Q: The target is the aspartyl protease from Bradyrhizobium canariense. Its sequence, and that of the starting antibody, numbered sequentially along each chain, are below.
Target: MPAGRASAQGSEFSGELTASHSLPVIKIVILNASGVQRQAIALIDTGSASCLVEQSIPKELGLVQAGSEEALTHDGKRTDPLYSCQFRFPDGHSFDLQAAARPMQTAALSFDAIIGMSLLRYYDVRIKALERLVTLRWLGA
Starting antibody: VH: QVQLQQPGTELVKPGASVKLSCKASGYTFTKYFIHWVKQRPGQGLEWIGHINPNNDYINYNEKFKRMATLTVDKSSSTAYMQLSSLTSEDSAVYYCARHGDQTGPLMAYWGQGTSVTVSS VL: EIQMTQTTSSLSASLGDRVTISCRASQDILGRLNWYQQKPDGTVKLLIYYADQLDSGVPSRFSGSGSGTDYSLTISNLEQEDIATYFCQQFDATPSTFGGGTKLEIK

Structure prediction before any mutation:
């Protein structure tokens, strides 16, 4: 961790690359409007513009539907429900967001959430393949 | 500090029902899931299910869905599990547990367990 | 459902020893694995969560490791109070399932 002014804006935490397929994941908490907490493993996905939650989590956690969005798929258009929630990251930052709900299975692994560029843009994200780590360093406001 | 209080023993007859309690204190009851776990004598642990006290949503282990019913009473900060149509195979210790804060553990705080004996 | 296997059902060791307890999942569980200590009086305590994270207040002589399907709990410098049964638990898929337990005794 760098010292001085950069260390205050350079706070950093790590996740891991999965044993199968080396996919970068971090541990987060998903919260509803009443502060109910659900622990989650989130895939870091620079190919996604937005964040997503696994389709069973909204009902389990009691997330409030905030709308819907259309997405283009192989089979045409689909409409994904949007839910209001908060993501809390290991560095203590919290983000109020609307997340689409979808099934989440990649390479036979089940993720609880996807972190897309809407949140990743606040971090310097490094994948350290030899150490099997992904690191996220806060870039400031 | 987080505490989950469970009664120590229940003696019931085959075919009867029992309602087990888990009284929570030291935290905001509605912000955390409550899990229930079964342990037969000399055997391992089985997850029965969990309940979200905020909205009463329940995830059951399918094995227990026909005989276990999870409920909460928010006003007394108490979780309940009713077990129906009991047989001798239901004689076990039953634990309740709460998950940890933030990215913490799934079952961080455990009750002392209630020993249920089903006998004629 | 995911089977969790602890092949060693009981283990004897001496005070001060280093012991390792193994746990294997029937599929990759993404490190969604906890370790619990159950004392002879029935009290259950969390030791390790997410495979390698030490719970608050747990002595540093306990550690967890593993990924994918293979996980272990290590106790260094074994003490008398460590007499217990140790269970692993996966929370990757519903239903959450536990290993059969490893009973640790001191010679």
């Amino acid at each position: 961790m760098p010292a001085g002014r950069a260390s205050a804006q350079g706070s950093e935490f790590s996740g891991e690359l999965t044993a199968s397929h080396s996919l970068p994941v971090i541990k987060i908490v998903i919260l509803n409007a009443s502060g109910v907490q659900r622990q989650a493993i989130a895939l870091i996905d620079t190919g996604s513009a937005s964040c997503l939650v696994e389709q069973s989590i909204p009902k389990e956690l009691g997330l409030v539907q905030a709308g819907s969005e259309e997405a283009l798929t192989h089979d045409g258009k689909r409409t994904d429900p949007l839910y209001s929630c908060q993501f809390r990251f290991p560095d203590g930052h919290s983000f109020d967001l609307q997340a689409a709900a979808r099934p989440m299975q990649t390479a036979a692994l089940s993720f609880d959430a996807i972190i897309g560029m809407s949140l990743l843009r606040y971090y310097d994200v490094r994948i350290k393949a030899l150490e099997r780590l992904v690191t996220l360093r806060w870039l400031g406001a | 500090q987080v505490q989950l209080q469970q009664p120590g023993t229940e003696l019931v007859k085959p075919g009867a029902s029992v309602k087990l309690s888990c009284k929570a204190s030291g935290y905001t009851f509605t912000k955390y899931f409550i899990h229930w776990v079964k342990q037969r004598p000399g055997q391992g642990l089985e997850w029965i299910g969990h309940i979200n006290p905020n909205n009463d949503y329940i995830n059951y282990n399918e094995k227990f869905k026909r005989m276990a019913t999870l409920t909460v009473d928010k006003s007394s900060s108490t979780a309940y599990m009713q077990l129906s149509s009991l047989t001798s195979e239901d004689s076990a210790v039953y634990y309740c547990a709460r998950h940890g804060d933030q990215t913490g553990p799934l079952m961080a705080y455990w009750g002392q367990g209630t020993s249920v004996t089903v006998s004629s | 459902e995911i089977q969790m296997t602890q092949t060693t059902s009981s283990l004897s060791a001496s005070l001060g020893d280093r012991v390792t307890i193994s746990c294997r999942a029937s599929q990759d569980i993404l490190g969604r694995l906890n370790w619990y200590q159950q004392k002879p009086d029935g009290t259950v305590k969390l030791l390790i969560y997410y495979a390698d994270q030490l719970d608050s207040g747990v002595p540093s002589r306990f550690s967890g490791s593993g990924s994918g399907t293979d996980y272990s709990l290590t106790i260094s410098n074994l003490e008398q109070e460590d007499i217990a049964t140790y269970f692993c638990q996966q929370f990757d898929a519903t239903p959450s399932t536990f290993g059969g337990g490893t009973k640790l005794e001191i010679k």
All structures here are computed, and each effect on binding is a prediction too, drawn from how a structure model rates the interface, not a measurement.

Q: The first mutant carries H:Y32N and H:Y57E. In the parent sequence, H:Y32 in CDR-H1 only grazes the target's Q37, while H:Y57 in CDR-H2 lies against the target's K59 and E60. Would this pair strengthen how the antibody grips the target?

A: No, the grip is predicted to be far weaker, so the parent sequence stays as it is. The model finds no placement it trusts, so there are no new contacts to read. One likely factor is that H:E57 gives up an aromatic ring and brings a negative charge near the target's E60, but the two swaps aren't separated.

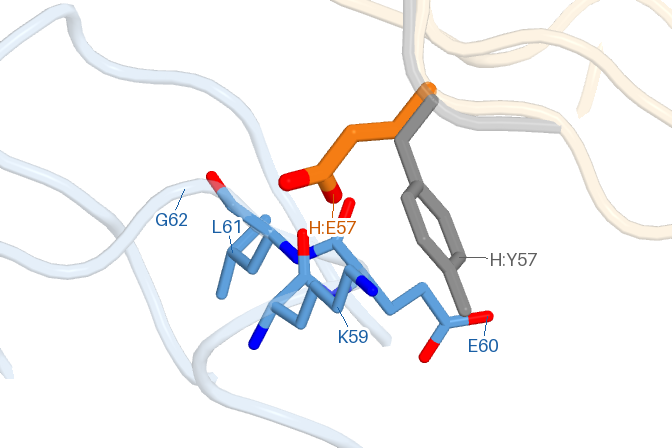
H:Y57E, with the old side chain in gray, the new one in orange and the target's K59, E60, L61 and G62 in blue. Throughout, dashed lines are the polar contacts of just the one model drawn; the discussion ignores those that don't recur across predictions.

Q: Next come H:T103Y and H:G104I, neighbours in CDR-H3. H:T103 packs against the target's K27, I28 and V29, and the backbone of H:G104 hydrogen-bonds to the target's Q39. Does this mutant undermine what the parent sequence already does well?

A: Yes, and by a large margin in the prediction; the parent sequence is kept. Again no reliable placement emerges. Both new side chains are much bulkier than the old ones, so crowding in this loop is a plausible cause, though either swap could be responsible.

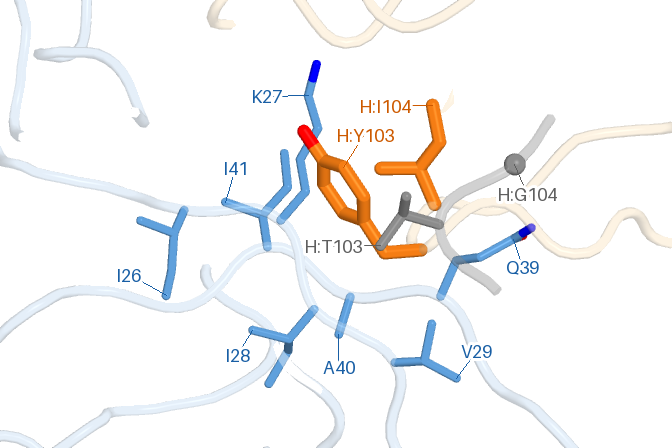
H:T103Y and H:G104I beside the target's I26, K27, I28, V29, Q39, A40 and I41.

Q: Now three swaps at once: H:K31Y, H:N55D and L:R32D. H:K31 in CDR-H1 rests on the target's G35 and pairs backbone to backbone with its Q37. H:N55 in CDR-H2 hydrogen-bonds to the backbone of the target's K59. L:R32 in CDR-L1 packs on the target's I41, hydrogen-bonds to the backbone of S110 and forms a salt bridge with D112. Where does the mutant stand relative to the parent sequence?

A: Far behind it, by prediction, so none of the three is carried forward. The model can't settle on a binding pose. L:D32 would place a negative charge where a positive one had met the target's D112, which may well hurt, but the trio can't be untangled.

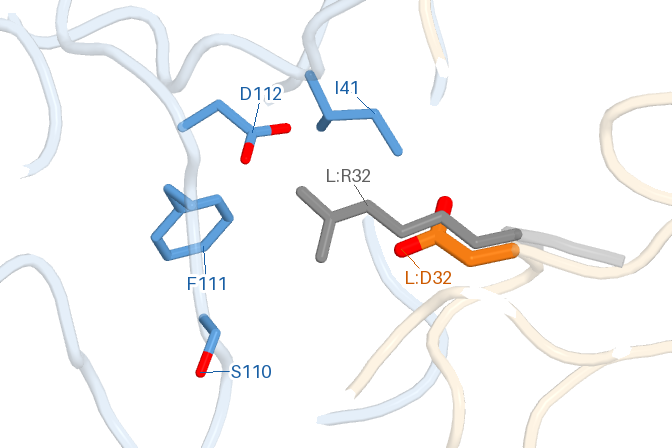
L:R32D near the target's I41, S110, F111 and D112.

Q: Take a single swap, L:L30Y in CDR-L1. The leucine packs against the target's T18, L109 and F111. Would tyrosine there strengthen the grip?

A: No, predicted binding stays roughly where it was, and the leucine is kept. L:Y30 still packs on the target's T18 and L109, adds A108, and hydrogen-bonds to the backbone of A108 and L109, but it loses F111. The new polar contacts may simply offset the lost greasy one.

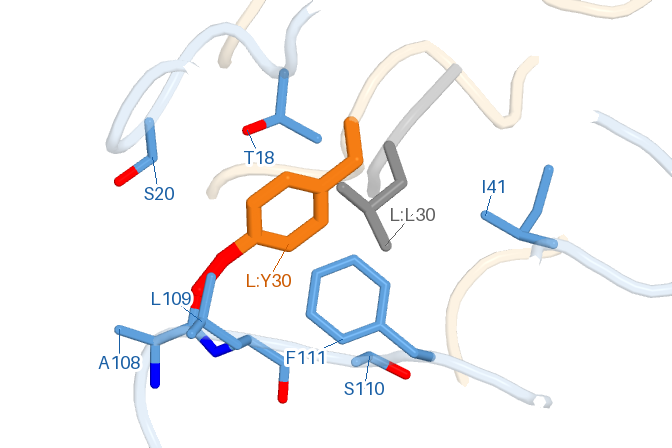
L:L30Y with the target's T18, S20, I41, A108, L109, S110 and F111.

Q: The next mutant pairs H:L106M in CDR-H3 with L:Y50N in CDR-L2. H:L106 has only a light touch on the target's Q39; L:Y50 packs on its K27 and I41. Does the pair undermine what the parent sequence does well?

A: No, it keeps pace in the prediction, but without a gain the parent sequence stands. H:M106 touches Q39 as lightly as before. L:N50 keeps K27 and drops I41, which L:L30 now reaches. L:R32 loses its hydrogen bond to the backbone of S110 and sits near the target's R38, a like charge. The smaller, polar asparagine has less surface to offer I41, and L:L30 may be making up for it.

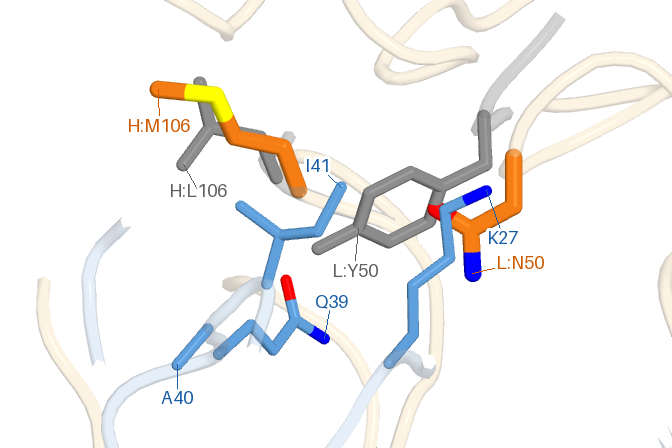
L:Y50N and H:L106M with the target's K27, Q39, A40 and I41.

Q: H:N55T is tried alone. That asparagine's side chain hydrogen-bonds to the backbone of the target's K59. Where does the threonine mutant stand?

A: Behind the parent sequence, according to the model, so H:N55 stays. H:T55 merely brushes the target's G62. Hydrogen bonds from H:H50 and H:N59 to the target's E60 vanish as well, as does the contact between H:T103 and K27; a backbone hydrogen bond from L:Y50 to K27 appears. Threonine has no amide, so it probably can't replace what asparagine did here.

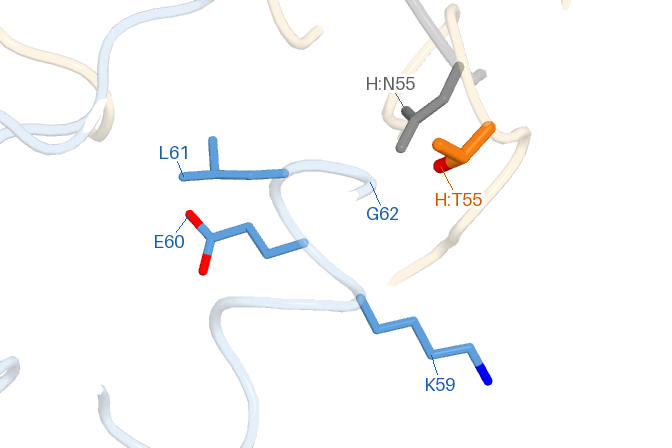
H:N55T beside the target's K59, E60, L61 and G62.

Q: Back to light-chain position 30, this time L:L30I. The leucine still packs on the target's T18, L109 and F111. Would isoleucine strengthen the grip?

A: Yes, binding is predicted to improve, and L:I30 joins the parent sequence. It packs on the target's E16, L17 and T18. Elsewhere, H:N55 gains a hydrogen bond to the backbone of E60, the backbone of H:D101 gains one to R88, and L:D28 packs on A19. In exchange, L:D28 loses its hydrogen bond to S20, L:R32 its bond to the backbone of S110, and L:Y50 its contact with I41. Isoleucine is as greasy as leucine and about the same size, and this mixed ledger doesn't really explain the gain.

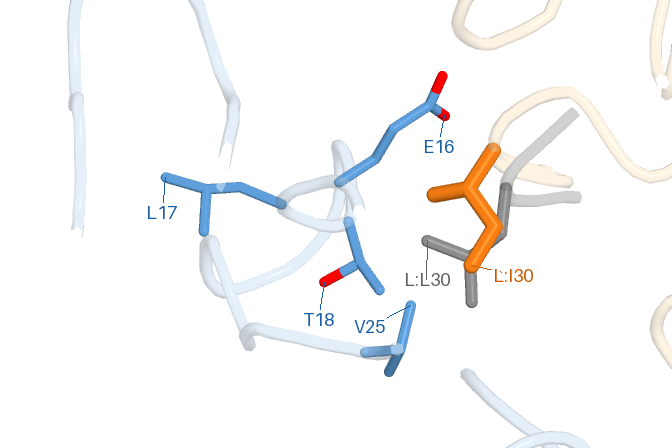
L:L30I with the target's E16, L17, T18 and V25.

Q: On that new parent sequence, consider H:Y32H, H:F33Y and H:D101S. H:Y32 now packs on and hydrogen-bonds to the target's Q37. H:F33 in CDR-H1 packs on V36, R38, E60 and L61. The backbone of H:D101 in CDR-H3 hydrogen-bonds to R88. Does this mutant undermine what is already working?

A: Yes, it is predicted to bind less well, and all three swaps are dropped. H:H32 only skims Q37. H:Y33 keeps V36, E60 and L61, adds a hydrogen bond to E60 and loses R38. H:S101 lightly touches Q37 and Q39. L:D28 regains S20 and L109, but H:H50 loses its hydrogen bond to E60, and H:N55 loses those to the backbone of K59 and E60. The weaker hold on Q37 and around E60 may outweigh the gains; which swap is to blame remains open.

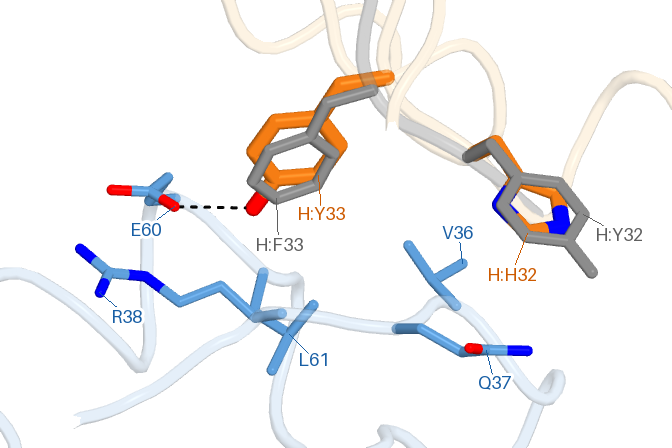
H:F33Y and H:Y32H with the target's V36, Q37, R38, E60 and L61.

Q: H:D101S returns, now with L:D92S in CDR-L3. H:D101 offers its backbone hydrogen bond to the target's R88, and L:D92 just grazes I41. Where does this mutant stand relative to the parent sequence?

A: Ahead of it, in the prediction, so both serines are carried forward. H:S101 makes light contact with Q37 and Q39, and L:S92 with S110. The backbone of H:Q102 gains a hydrogen bond to Q37, and L:D28 bonds to S20, side chain and backbone alike. H:F33 loses R38, H:N55 loses the backbone of E60, and H:T103 loses I28. With gains and losses this mixed, the contacts give no clear reason, and the credit is shared.

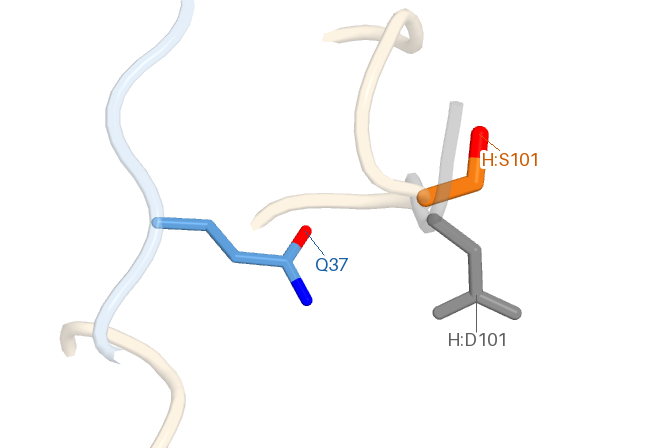
H:D101S beside the target's Q37.

Q: Another trio: H:F33Y, H:Q102G and L:G31R. H:F33 now packs on the target's V36, E60 and L61. H:Q102 in CDR-H3 packs on R88 and hydrogen-bonds to Q37 through its backbone. L:G31 in CDR-L1 has no steady contact. Would these swaps strengthen the grip?

A: Yes, the model predicts better binding, and all three enter the parent sequence. H:Y33 packs on V36, R38, E60 and L61 and hydrogen-bonds to E60. The backbone of H:G102 bonds to both Q37 and Q39. L:R31 packs on E16 and forms a salt bridge with it, while H:T103 trades V29 for I28. A positive charge meeting the target's E16 is an appealing explanation, but the three arrive together.

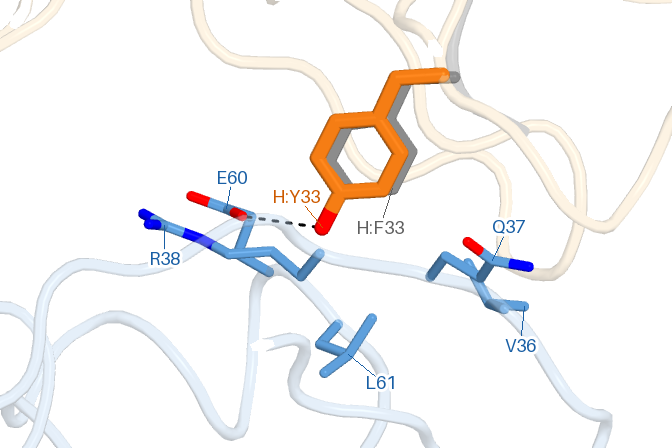
H:F33Y with the target's V36, Q37, R38, E60 and L61.

Q: What of H:N52K with H:H99L? H:N52 in CDR-H2 hydrogen-bonds to the backbone of the target's E60. H:H99 in CDR-H3 hydrogen-bonds to the backbone of Q37 and packs on Q37 and Q39. Does this mutant undermine the parent sequence's strengths?

A: Yes, severely, by prediction, and neither swap is kept. The antibody is modelled in a different pose, where H:K52 only brushes the target's S11 and H:L99 has no steady contact. Leucine's side chain can't hydrogen-bond as histidine's did, which may contribute, but the pair isn't separated.

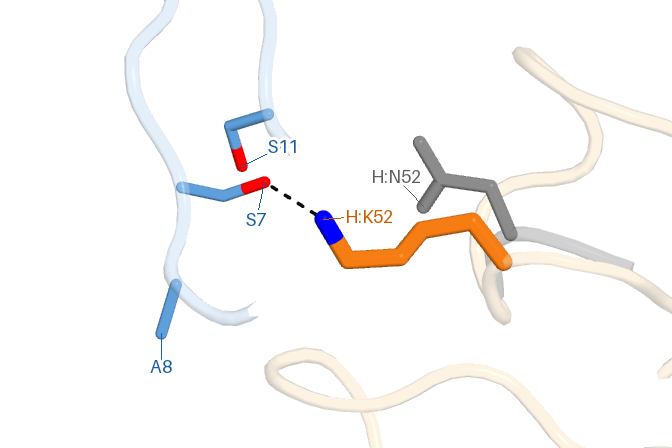
H:N52K near the target's S7, A8 and S11.

Q: Then H:N55L, H:G102S and L:Y50F. H:N55 hydrogen-bonds to the backbone of the target's K59, the backbone of H:G102 to Q37 and Q39, and L:Y50 packs on K27. Where does the mutant stand?

A: Far behind the parent sequence in the prediction, so it is set aside. No dependable pose comes out. H:L55 can't make a side-chain hydrogen bond, a probable part of the trouble, though the other two swaps may matter too.

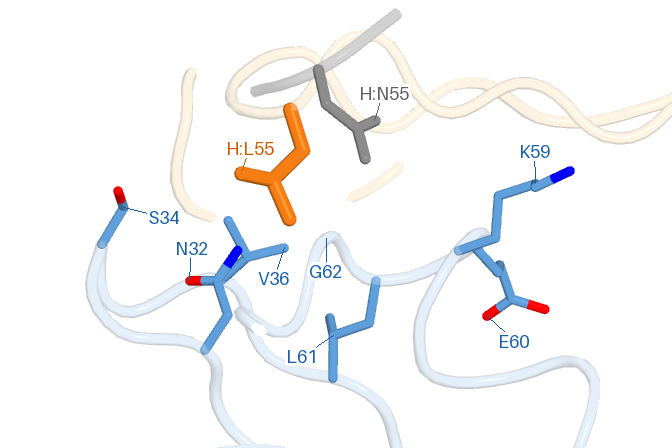
H:N55L with the target's N32, S34, V36, K59, E60, L61 and G62.

Q: H:Y33W changes one residue. H:Y33 packs on the target's V36, R38, E60 and L61 and hydrogen-bonds to E60. Would tryptophan strengthen the grip?

A: No, the grip is predicted to weaken greatly, and H:Y33 stays. H:W33 has only light contact with V36, Q37 and L61. H:K31 loses both G35 and its backbone pairing with Q37, and H:N54 loses a hydrogen bond to N32. Tryptophan is larger than either phenylalanine or tyrosine, both of which fit here, so excess bulk is the likelier culprit.

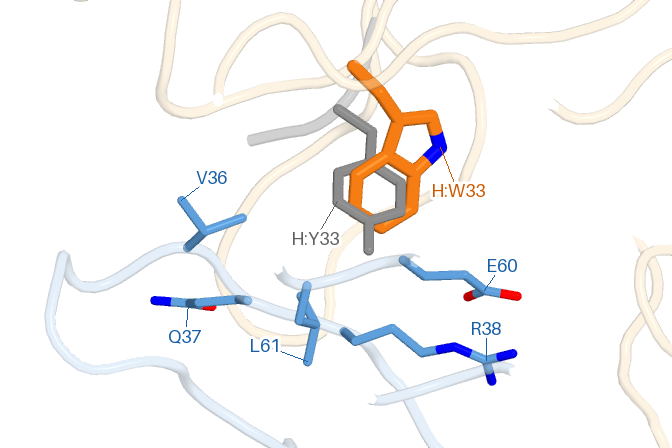
H:Y33W beside the target's V36, Q37, R38, E60 and L61.

Q: Finally, L:R32V and L:S92D. L:R32 packs on the target's I41, hydrogen-bonds to the backbone of S110 and has its salt bridge with D112; L:S92 lightly touches S110. Does the mutant undermine what the parent sequence does well?

A: No, it is predicted to keep pace, though with no gain the parent sequence remains. L:V32 retains only I41, and L:D92 still grazes S110. The backbone of H:P105 gains a hydrogen bond to Q39, and H:L106 packs on Q39. Valine is greasy enough to suit I41, and the heavy-chain gains may cover the lost polar contacts.

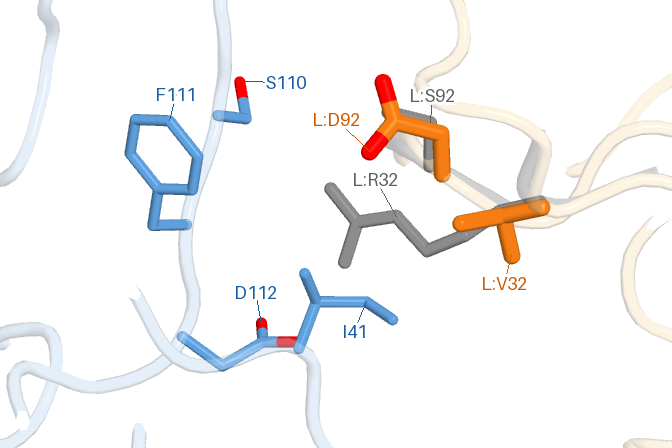
L:R32V and L:S92D with the target's I41, S110, F111 and D112.

Q: Which design ends up best, and what sets it apart from the start?

A: The mutant with H:F33Y, H:Q102G and L:G31R, built on the earlier L:L30I, H:D101S and L:D92S. Its binding is predicted to be far better than the starting antibody's, with a confidently modelled interface.
Best design: VH: QVQLQQPGTELVKPGASVKLSCKASGYTFTKYYIHWVKQRPGQGLEWIGHINPNNDYINYNEKFKRMATLTVDKSSSTAYMQLSSLTSEDSAVYYCARHGSGTGPLMAYWGQGTSVTVSS VL: EIQMTQTTSSLSASLGDRVTISCRASQDIIRRLNWYQQKPDGTVKLLIYYADQLDSGVPSRFSGSGSGTDYSLTISNLEQEDIATYFCQQFSATPSTFGGGTKLEIK

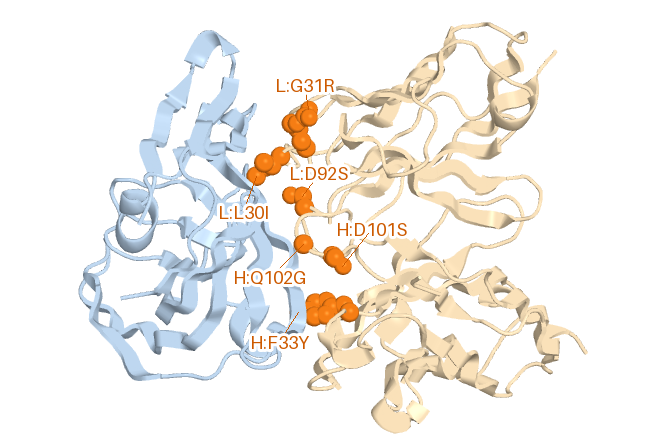
The whole final complex, with the target in pale blue, the antibody in pale orange and the side chains that differ from the start as orange spheres.

Q: So what does this target want from a binder?

A: The predictions favor a heavy chain that holds two stretches, the target's G35 to Q39 and K59 to L61. At H:33 they favor a ring no larger than tyrosine, whose hydrogen bond to E60 looks useful but isn't proven to be the cause of any gain. At H:55 they favor asparagine: threonine alone does worse, and aspartate and leucine appear only in mutants that fail badly. H:N52 and H:H99 are best left alone, since changing them together is costly. In CDR-H3, small residues at H:102 and H:104 accompany good backbone contacts with Q37 and Q39, and bulk at H:103 and H:104 is a risk.

On the light chain, L:30 should be greasy, with isoleucine ahead of leucine, while tyrosine only matches leucine. Arginine at L:31 suits the acidic E16, though its own share of the gain is unknown. L:32 tolerates valine alongside L:S92D, so its salt bridge with D112 may be dispensable, but an acid facing D112 is best avoided. L:50 seems to have some leeway, as asparagine there keeps pace when paired with H:L106M.